# Mutating a minibinder against an L,D-transpeptidase-like protein

A loop tryptophan, two positions before a cysteine, marks the site that a 71-residue minibinder occupies on an L,D-transpeptidase-like protein from Bacteroidota. All structures and binding outcomes here are computed predictions, not experimental measurements.

Target sequence: MPDLTLKVKEAKEFINKNALNDDFCILIDLGIHSGRKRFFVWDFKKNQVIDEFLVGHGCGDNQWSADNSKENPTFSNEVDSHRSSLGKYKLGKRGFSNWGVNINYIMHGLEKTNSNAVERIIVFHSWEAVSDEEIYPAGTPEGWGCPTISNKSFLALDPMIKNSQKPVLMWIYSSKTDEI

Starting binder sequence: GKKKYEAELKVNSADIKGVIKYKVMVLVRDEDGRIVGSVVLRLTEEEYKKMKKSGEFERIKEELLEEEENQ

Modelled complex:
């Protein structure tokens, strides 16, 4: 388990300033190898991680659905980059997707580094190719930049997001580069 | 009075090792610009062309608009 102390403190401050959901948040560290759990659900009342999942990142110039970048993805806010965008997002409208469990959440980028998320059609959804269990040293299949978790993981998390009265923070960062 | 909603279609495509894929979003915004409905489809080139020719994206827009108007 990585030390999330500083991220949690910053997330709480951001949540309070922006009137986001303050029961829990989602922290995704793309500096961790993609075959290890790196999607963390932080419960503010319990002051602990309550769930952790594998999550896919954008393939960039590599083969779609392969695992070539693993812990060394590159990032971009540009349309057609096929890269994940670092930064804080708020999860928006729950809608239909033809992949996974047929549910997605719109992702609204709240920073300069991820401001194009809606234009790039970056959404949070599930995919059956993503494992429930760690697969290291193999990596999670890489997509077009959408954060993607397993079907089981998504179904476990969905009720918490769906029933939230305020938008949920999803913060995508990389501890390997210490960049936002 | 009834709230006014607008639907829009966003399309992104990519050539992934000679295979063209499409990511399509049909979304509905309220009068404040907030997204209140969405459908996201990941399609092959063949699927995209078939749906475009048949008017399926327009049907999805109409369905999403109707859902929001009947809330």
């Amino acid at each position: 388990m990585p030390d999330l102390t500083l991220k949690v403190k910053e997330a709480k401050e951001f949540i309070n300033k922006n009137a986001l959901n303050d029961d829990f948040c989602i922290l995704i560290d793309l500096g961790i190898h993609s075959g290890r759990k790196r999607f963390f659900v932080w419960d503010f009342k319990k002051n602990q991680v309550i769930d952790e999942f594998l999550v896919g990142h954008g393939c960039g110039d590599n083969q779609w659905s392969a695992d070539n970048s693993k812990e060394n993805p590159t990032f971009s806010n540009e349309v057609d980059s096929h890269r994940s965008s670092l930064g804080k997002y708020k999860l928006g409208k729950r809608g239909f997707s033809n992949w996974g469990v047929n549910i997605n959440y719109i992702m609204h980028g709240l920073e300069k580094t991820n401001s194009n998320a809606v234009e790039r059609i970056i959404v949070f959804h599930s995919w059956e190719a993503v494992s429930d269990e760690e697969i290291y040293p193999a990596g999670t299949p890489e997509g077009w930049g959408c954060p993607t978790i397993s079907n089981k993981s998504f179904l476990a998390l969905d009720p918490m997001i769906k029933n939230s009265q305020k938008p949920v923070l999803m913060w995508i960062y990389s501890s390997k580069t210490d960049e936002i | 009075g009834k709230k006014k909603y607008e639907a829009e279609l966003k399309v992104n495509s990519a050539d992934i090792k000679g295979v063209i894929k499409y990511k399509v979003m049909v979304l509905v915004r309220d009068e404040d610009g907030r997204i209140v409905g969405s459908v996201v489809l990941r399609l092959t080139e063949e699927e995209y062309k078939k749906m475009k020719k048949s008017g399926e994206f327009e049907r999805i827009k109409e369905e999403l608009l109707e859902e929001e108007e009947n809330q």

That tryptophan is target Trp144. In the starting model, binder strands 1 and 2 lie against it and target Ile121, while strand 3 forms backbone hydrogen bonds with target Lys93, Phe96 and Asn98. Each design mutates the incumbent, the best binder so far, and is compared with it.

## Design 1: Asn12 to Val, Arg42 to Met

Asn12 on strand 1 touches target Ile121. Arg42 on strand 3 contacts target Trp99 and hydrogen-bonds to target His125. With the incumbent as the baseline, the pair raises predicted affinity and is carried forward.

Val12 adds target Arg120. Met42 gives up the His125 bond but reaches target Trp144 as well as Trp99. A flexible nonpolar chain plausibly suits these tryptophans, although neither mutation is tested alone.

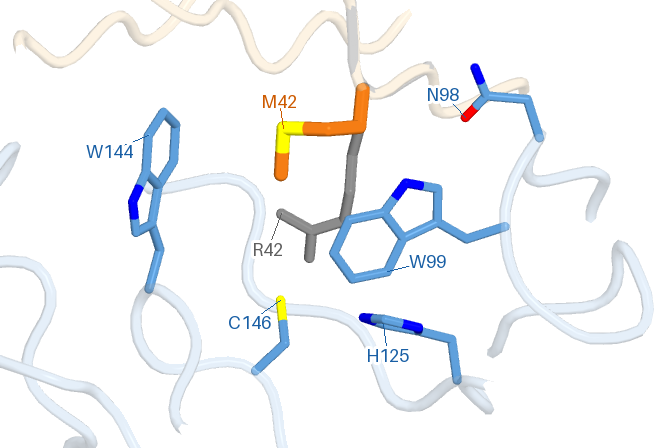
Arg42 to Met, with the old side chain gray, the new one orange, and target residues including Trp99, His125 and Trp144 blue. The close-ups each come from a single predicted structure, whose polar contacts are dashed; some don't hold up in repeat predictions, and the text doesn't count them.

## Design 2: Ile16 to Leu, Val40 to Phe, Leu43 to Glu

Ile16 on strand 1 meets target Trp144. On strand 3, Val40 touches target Ile121 and pairs with the target backbone, while Leu43 grazes target Asn98. With these mutations applied, predicted binding is greatly reduced.

No reliable pose emerges. The phenyl ring may crowd the paired strands, but the cause is unresolved.

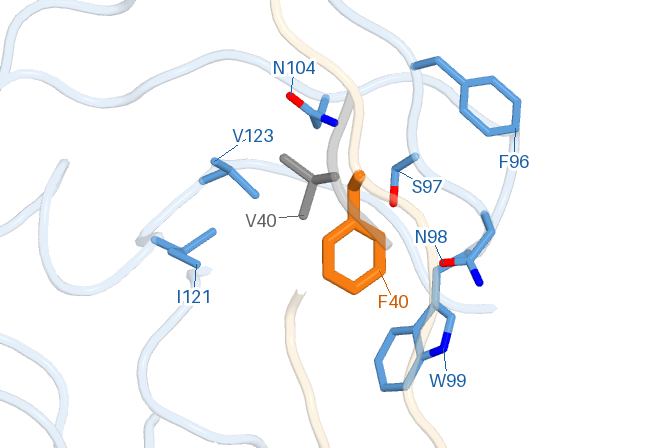
Val40 to Phe, overlaid on the earlier pose, near target Phe96, Asn98 and Ile121.

## Design 3: Gly37 to Val, Val40 to Ala, Leu43 to Gln

Gly37 and Leu43 skim target Lys93 and Asn98, respectively, on either side of the backbone-paired Val40. Modeled together, these strand 3 mutations appear to impair binding severely.

The binder cannot be placed with confidence. Alanine favors strands less than valine does, which may contribute.

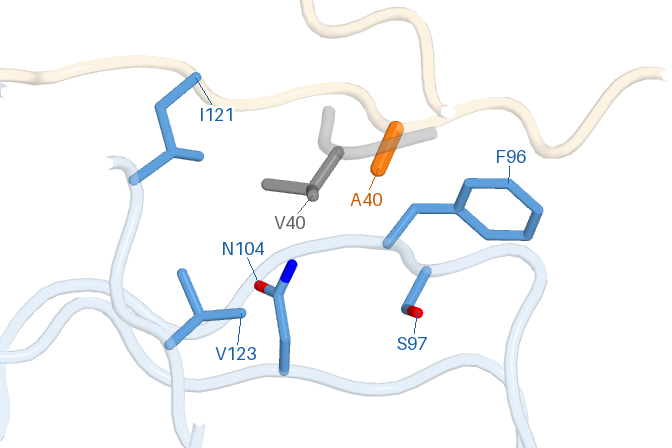
Val40 to Ala near target Phe96, Ile121 and Val123.

## Design 4: Ala14 to Val, Tyr22 to Trp, Val24 to Tyr

Ala14 on strand 1 rests against target His82 and Trp144. On strand 2, Tyr22 and Val24 only brush target Trp144 and Ile121, respectively. Relative to the incumbent, the combination sharply lowers predicted affinity.

Val14 keeps both partners and Trp22 has no stable one, while binder Val12 loses target Arg120 and binder Lys23 loses target Trp144. The added bulk may shift the sheet.

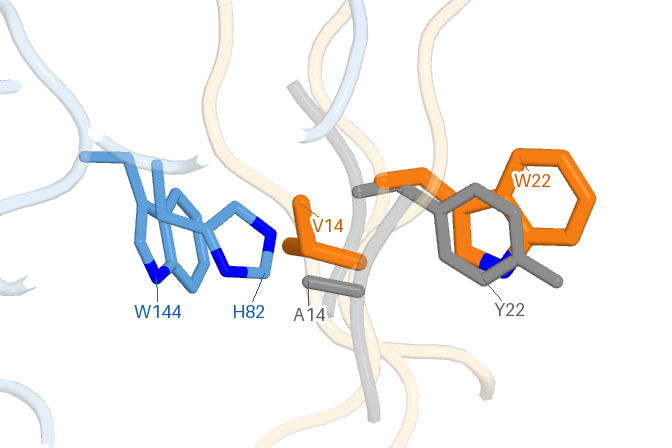
Ala14 to Val and Tyr22 to Trp, with target His82 and Trp144.

## Design 5: Lys23 to Phe, Val24 to Tyr

Lys23 on strand 2 lies against target Ile121 and Trp144 and hydrogen-bonds to the backbone of Ile121, which Val24 scarcely reaches. With both mutations applied, binding is expected to be much weaker.

There is no dependable pose. Phenylalanine cannot supply lysine's side-chain hydrogen bond, a possible cause.

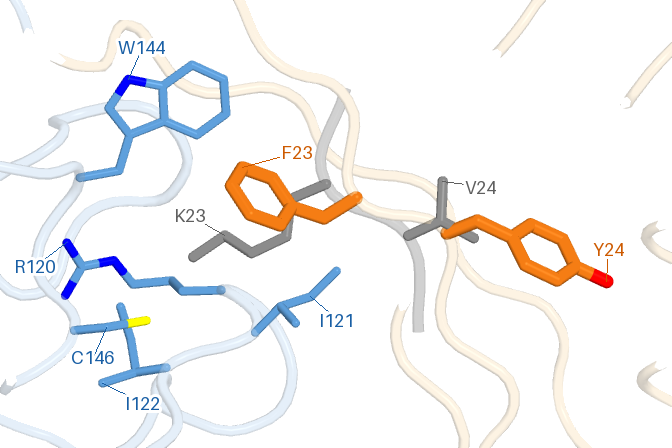
Lys23 to Phe and Val24 to Tyr, overlaid on the earlier pose, near target Ile121 and Trp144.

## Design 6: Lys17 to Thr, Tyr22 to Leu, Val40 to Gln

Loop residue Lys17 contacts target Gln63, Tyr22 grazes target Trp144, and Val40 touches target Ile121. The modeled combination appears to impair binding.

Gln40 keeps the backbone pairing, hydrogen-bonds to target Ser97 and trades Ile121 for target Val123. Thr17 and Leu22 make little contact, and binder Lys10 also loses Ile121. These losses may outweigh the new bond.

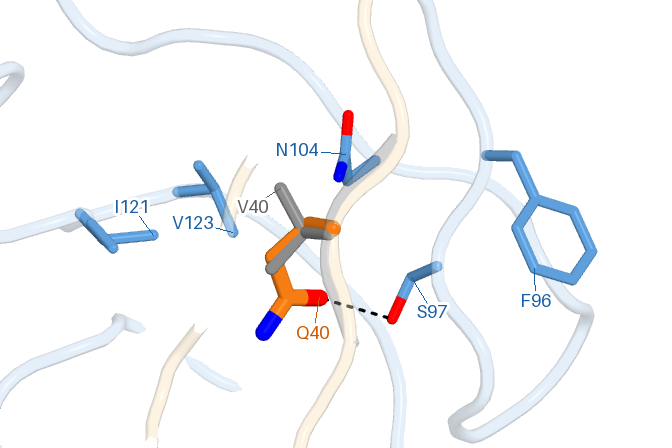
Val40 to Gln near target Ser97, Ile121 and Val123.

## Design 7: Met25 to Leu, Ser38 to Asn

Met25 on strand 2 touches target Ile121. Ser38 on strand 3 pairs with the backbone of target Phe96 and contacts target Ile106. Against the incumbent, these mutations raise predicted affinity, and both are kept.

Leu25 retains Ile121. Asn38 preserves serine's contacts and adds hydrogen bonds to target Asn104 and the backbone of target Lys93. Its longer amide side chain probably reinforces the strand pairing, though Leu25 may also contribute.

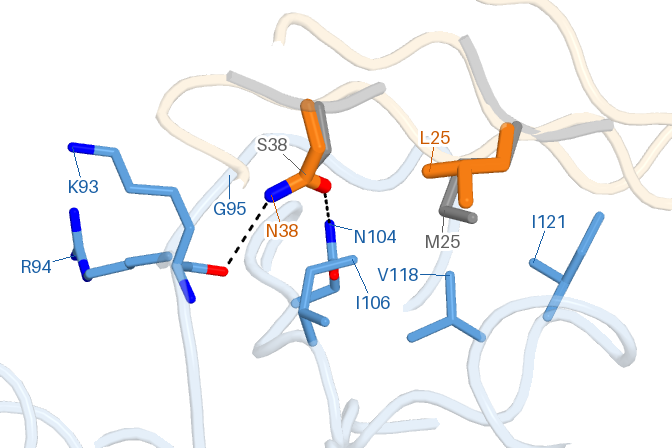
Ser38 to Asn and Met25 to Leu, with target Lys93, Asn104, Ile106 and Ile121.

## Design 8: Lys17 to Tyr, Ile35 to Trp

Lys17 now only brushes target Gln63, while Ile35, in another loop, sits against target Ile106 and Val118. With both aromatics in place, predicted binding is strongly reduced.

Tyr17 engages Gln63 and Trp35 adds target His108. The contacts do not explain the decline.

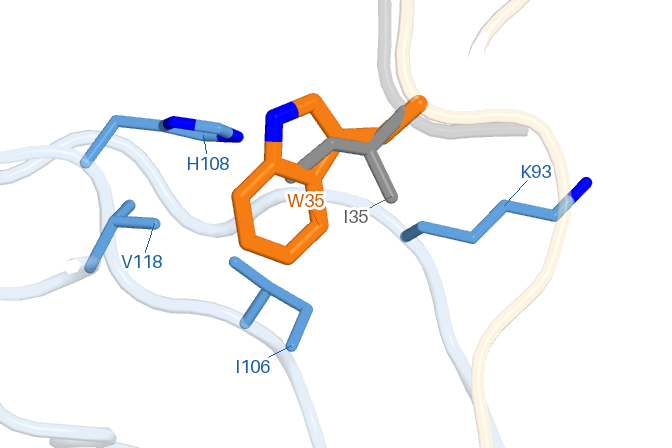
Ile35 to Trp near target Ile106, His108 and Val118.

## Design 9: Ile16 to Trp, Leu25 to Tyr

Ile16 contacts target Trp64 and Trp144, and Leu25 contacts target Ile121. When modeled, the pair appears to impair binding greatly.

Tyr25 keeps its partner, but Trp16 leaves both tryptophans for target Asn62 and Gln63, hydrogen-bonding to the Asn62 backbone. These polar neighbors are probably poor compensation for the lost nonpolar packing.

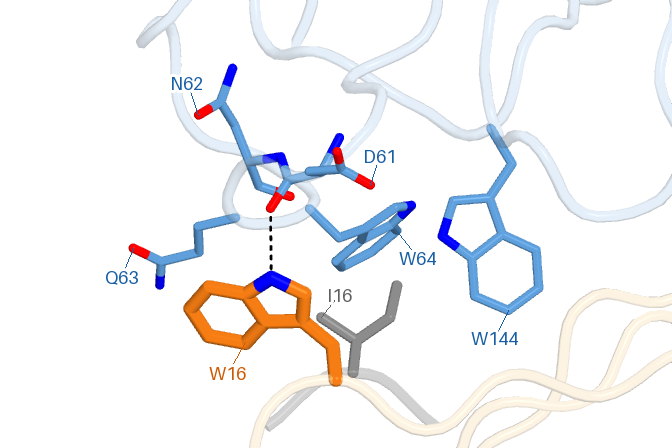
Ile16 to Trp, with target Asn62, Gln63, Trp64 and Trp144.

## Design 10: Ala14 to Gly, Asp15 to Leu, Val19 to Lys

Ala14 touches target His82 and Trp144, whereas Asp15 beside it and Val19 on strand 2 have no consistent partner. Compared with the incumbent, this set raises predicted affinity, and all three are carried forward.

Gly14 and Leu15 make only glancing contacts, and Lys19 makes no lasting one. Elsewhere, the backbone of binder Ser13 gains a hydrogen bond to target His82, binder Lys10 reaches target Val118, and binder Ile35 reaches target His108. Removing the alanine methyl may let strand 1 settle closer, but the individual effects are not separated.

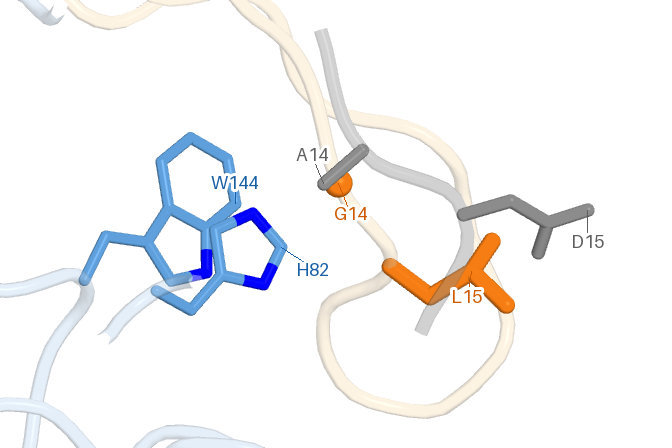
Ala14 to Gly and Asp15 to Leu, with target His82 and Trp144.

## Design 11: Val12 to Tyr, Val39 to Met

Val12 lies against target Arg120 and Ile121, and Val39 on strand 3 against target Phe96. With these mutations applied, computed binding is greatly reduced.

Met39 keeps Phe96. Tyr12 abandons its old partners, hydrogen-bonding to target Asp80 and His82 and touching target Trp144. Binder Lys10 loses its packing and binder Ser13 its hydrogen bond, suggesting that the ring displaces strand 1.

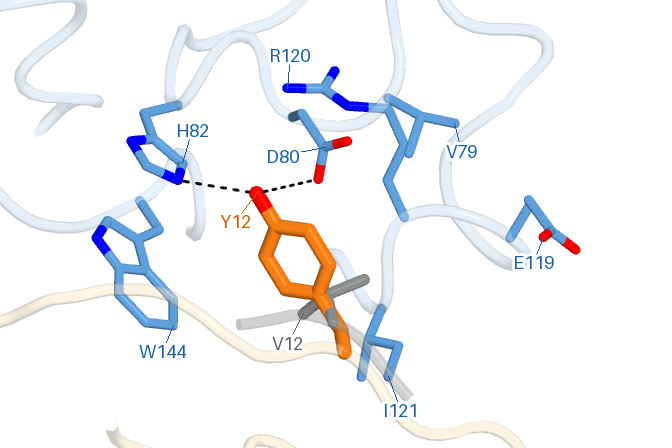
Val12 to Tyr, with target Asp80, His82, Arg120 and Ile121.

## Design 12: Lys2 to Arg, Gly14 to Val, Val39 to Glu

Loop residue Lys2 has no stable partner, Gly14 skims target His82 and Trp144, and Val39 touches target Phe96. In the model, these mutations appear to impair binding.

Arg2 remains unengaged and Glu39 stays on Phe96. Val14 contacts His82 and Trp144 more fully, yet binder Ser13 loses its hydrogen bond, consistent with a side chain here holding the backbone away.

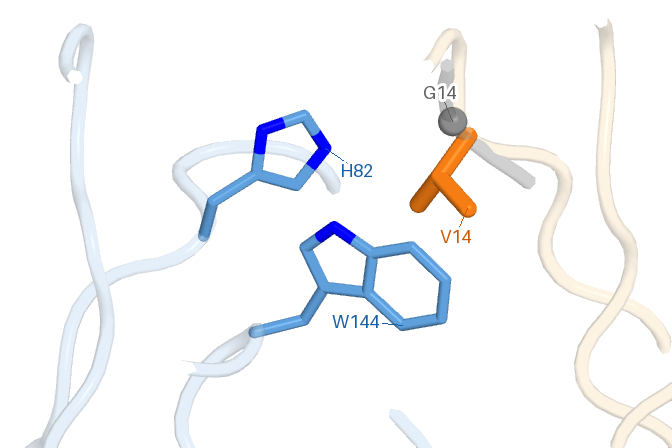
Gly14 to Val beside target His82 and Trp144.

## Design 13: Ile16 to Tyr, Val40 to Tyr

Ile16 bridges target Trp64 and Trp144, and Val40 now rests against target Trp99. With the incumbent as the baseline, the two tyrosines steeply lower predicted affinity.

Tyr16 loses Trp144. Tyr40 exchanges Trp99 for target Ser97, Asn104, Ile121, Val123 and His125. This broader contact apparently cannot replace packing against the tryptophans.

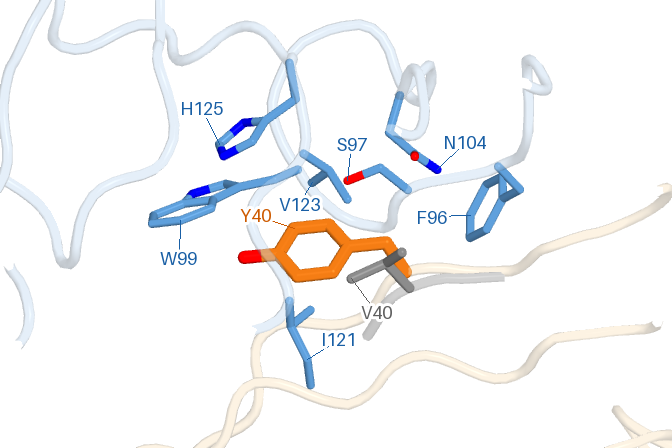
Val40 to Tyr among target Ser97, Trp99, Asn104, Val123 and His125.

## Design 14: Val40 to Met, Leu43 to Thr

Val40 contacts target Trp99, and Leu43 lightly touches target Asn98. With this pair applied, binding is predicted to be reduced.

Met40 keeps the backbone pairing but moves to target Val123, and Thr43 disengages. Binder Val12 loses target Arg120 and binder Ser13 its hydrogen bond, so the disturbance may spread across the sheet.

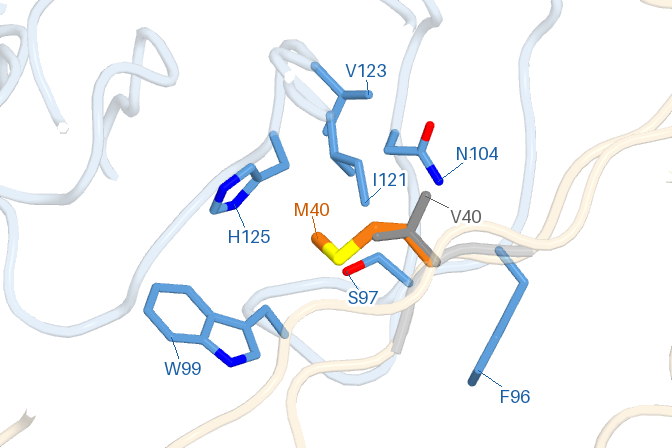
Val40 to Met near target Trp99 and Val123.

## Design 15: Ile35 to Met, Val39 to Met, Val40 to His

Ile35 covers target Ile106, His108 and Val118, while Val39 and Val40 touch target Phe96 and Trp99, respectively. Modeled jointly, the mutations appear to weaken binding.

Met35 retains only Ile106, and Met39 keeps Phe96. His40 hydrogen-bonds to target Ser97 but leaves Trp99, and binder Ser13 loses its bond. The compact, branched originals probably fit better.

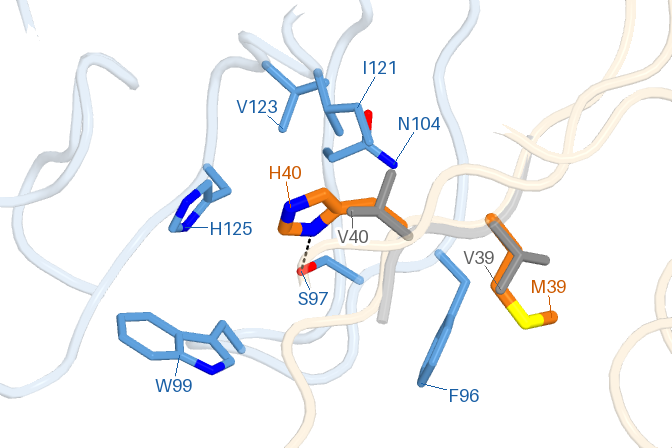
Val40 to His and Val39 to Met, with target Phe96, Ser97 and Trp99.

## Design 16: Ile16 to Leu, Val36 to Phe

Ile16 touches target Trp64 and Trp144, and Val36 on strand 3 makes a backbone hydrogen bond to target Lys93. Relative to the incumbent, the pair greatly lowers predicted affinity.

Leu16 keeps Trp64 but swaps Trp144 for target Gln63, and Phe36 loses the Lys93 bond. Either loss could be responsible.

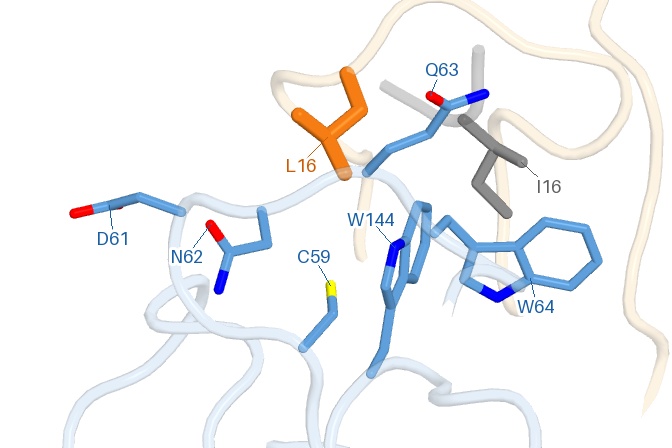
Ile16 to Leu, with the old binder overlaid on the new pose, near target Gln63, Trp64 and Trp144.

## Design 17: Val11 to Tyr, Met42 to Arg

Val11 on strand 1 grazes target Ile121, and Met42 contacts target Trp99 and Trp144. With both mutations made, binding is expected to be far weaker.

Tyr11 remains peripheral. Arg42 recovers its bond to target His125 but loses Trp144, and strand 1 contacts loosen. As in design 1, methionine seems the better match for the tryptophans, though again it is not isolated.

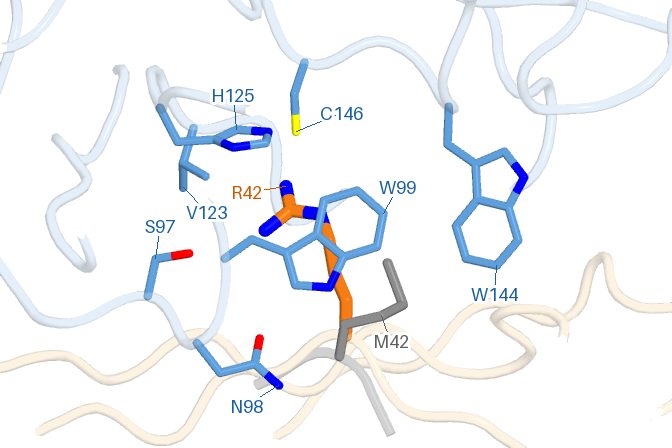
Met42 to Arg near target Trp99, His125 and Trp144.

## Design 18: Lys10 to His, Lys23 to Tyr, Val24 to Phe

Lys10 on strand 1 lies along target Val118 and Ile121. Lys23 hydrogen-bonds to the backbone of Ile121, a residue Val24 only skims. The modeled set appears to impair binding severely.

No trustworthy pose results, echoing design 5. Design 4 retains a pose with an aromatic at position 24, which makes the loss of Lys23 a likelier cause.

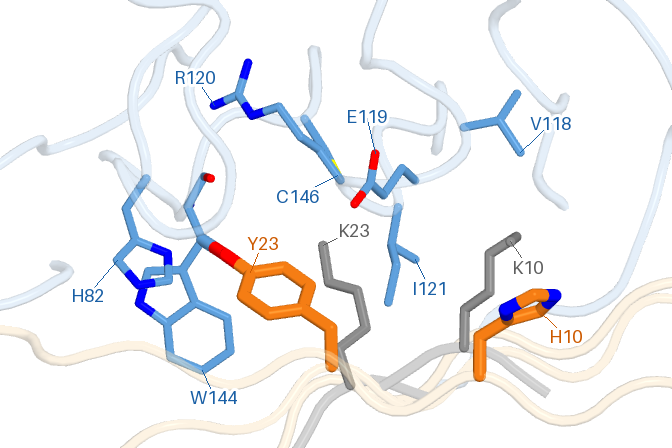
Lys23 to Tyr and Lys10 to His, with target Val118, Ile121 and Trp144.

## The best design

Design 10 is the best overall, with predicted binding far better than the start and a confidently modeled interface. It carries Asn12 to Val, Ala14 to Gly, Asp15 to Leu, Val19 to Lys, Met25 to Leu, Ser38 to Asn and Arg42 to Met.

Final binder sequence: GKKKYEAELKVVSGLIKGKIKYKVLVLVRDEDGRIVGNVVLMLTEEEYKKMKKSGEFERIKEELLEEEENQ

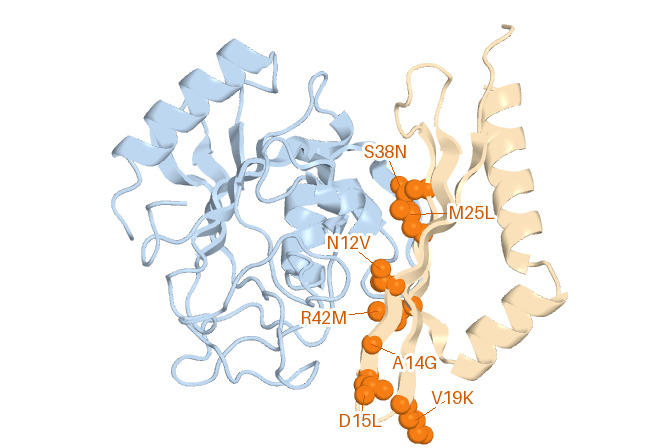
The final complex, with the target pale blue, the binder pale orange and side chains that differ from the start as orange spheres.

## What this target wants from a binder

Because the mutations come in groups, preferences at single positions are inferences. The predictions favor a binder strand, positions 36 to 42, whose backbone bonds to target Lys93, Phe96 and Asn98. Along it they favor asparagine at 38 for extra hydrogen bonds, valines at 39 and 40, and methionine at 42 against target Trp99 and Trp144. Every design that replaces Val40 fares worse, whether the substitute is smaller, larger or polar.

Around target Ile121, the models favor lysine at 10, compact nonpolar residues at 12 and 25, and lysine at 23 to bond to the target backbone. Isoleucine suits both position 16, against target Trp64 and Trp144, and position 35, over target Ile106, His108 and Val118. Glycine at 14 appears to leave room for binder Ser13 to bond to target His82.

The predictions argue against trading these contacts for new side-chain hydrogen bonds, and against aromatic bulk: every design that introduces phenylalanine, tyrosine or tryptophan is predicted to bind far more weakly, even when it touches more of the target.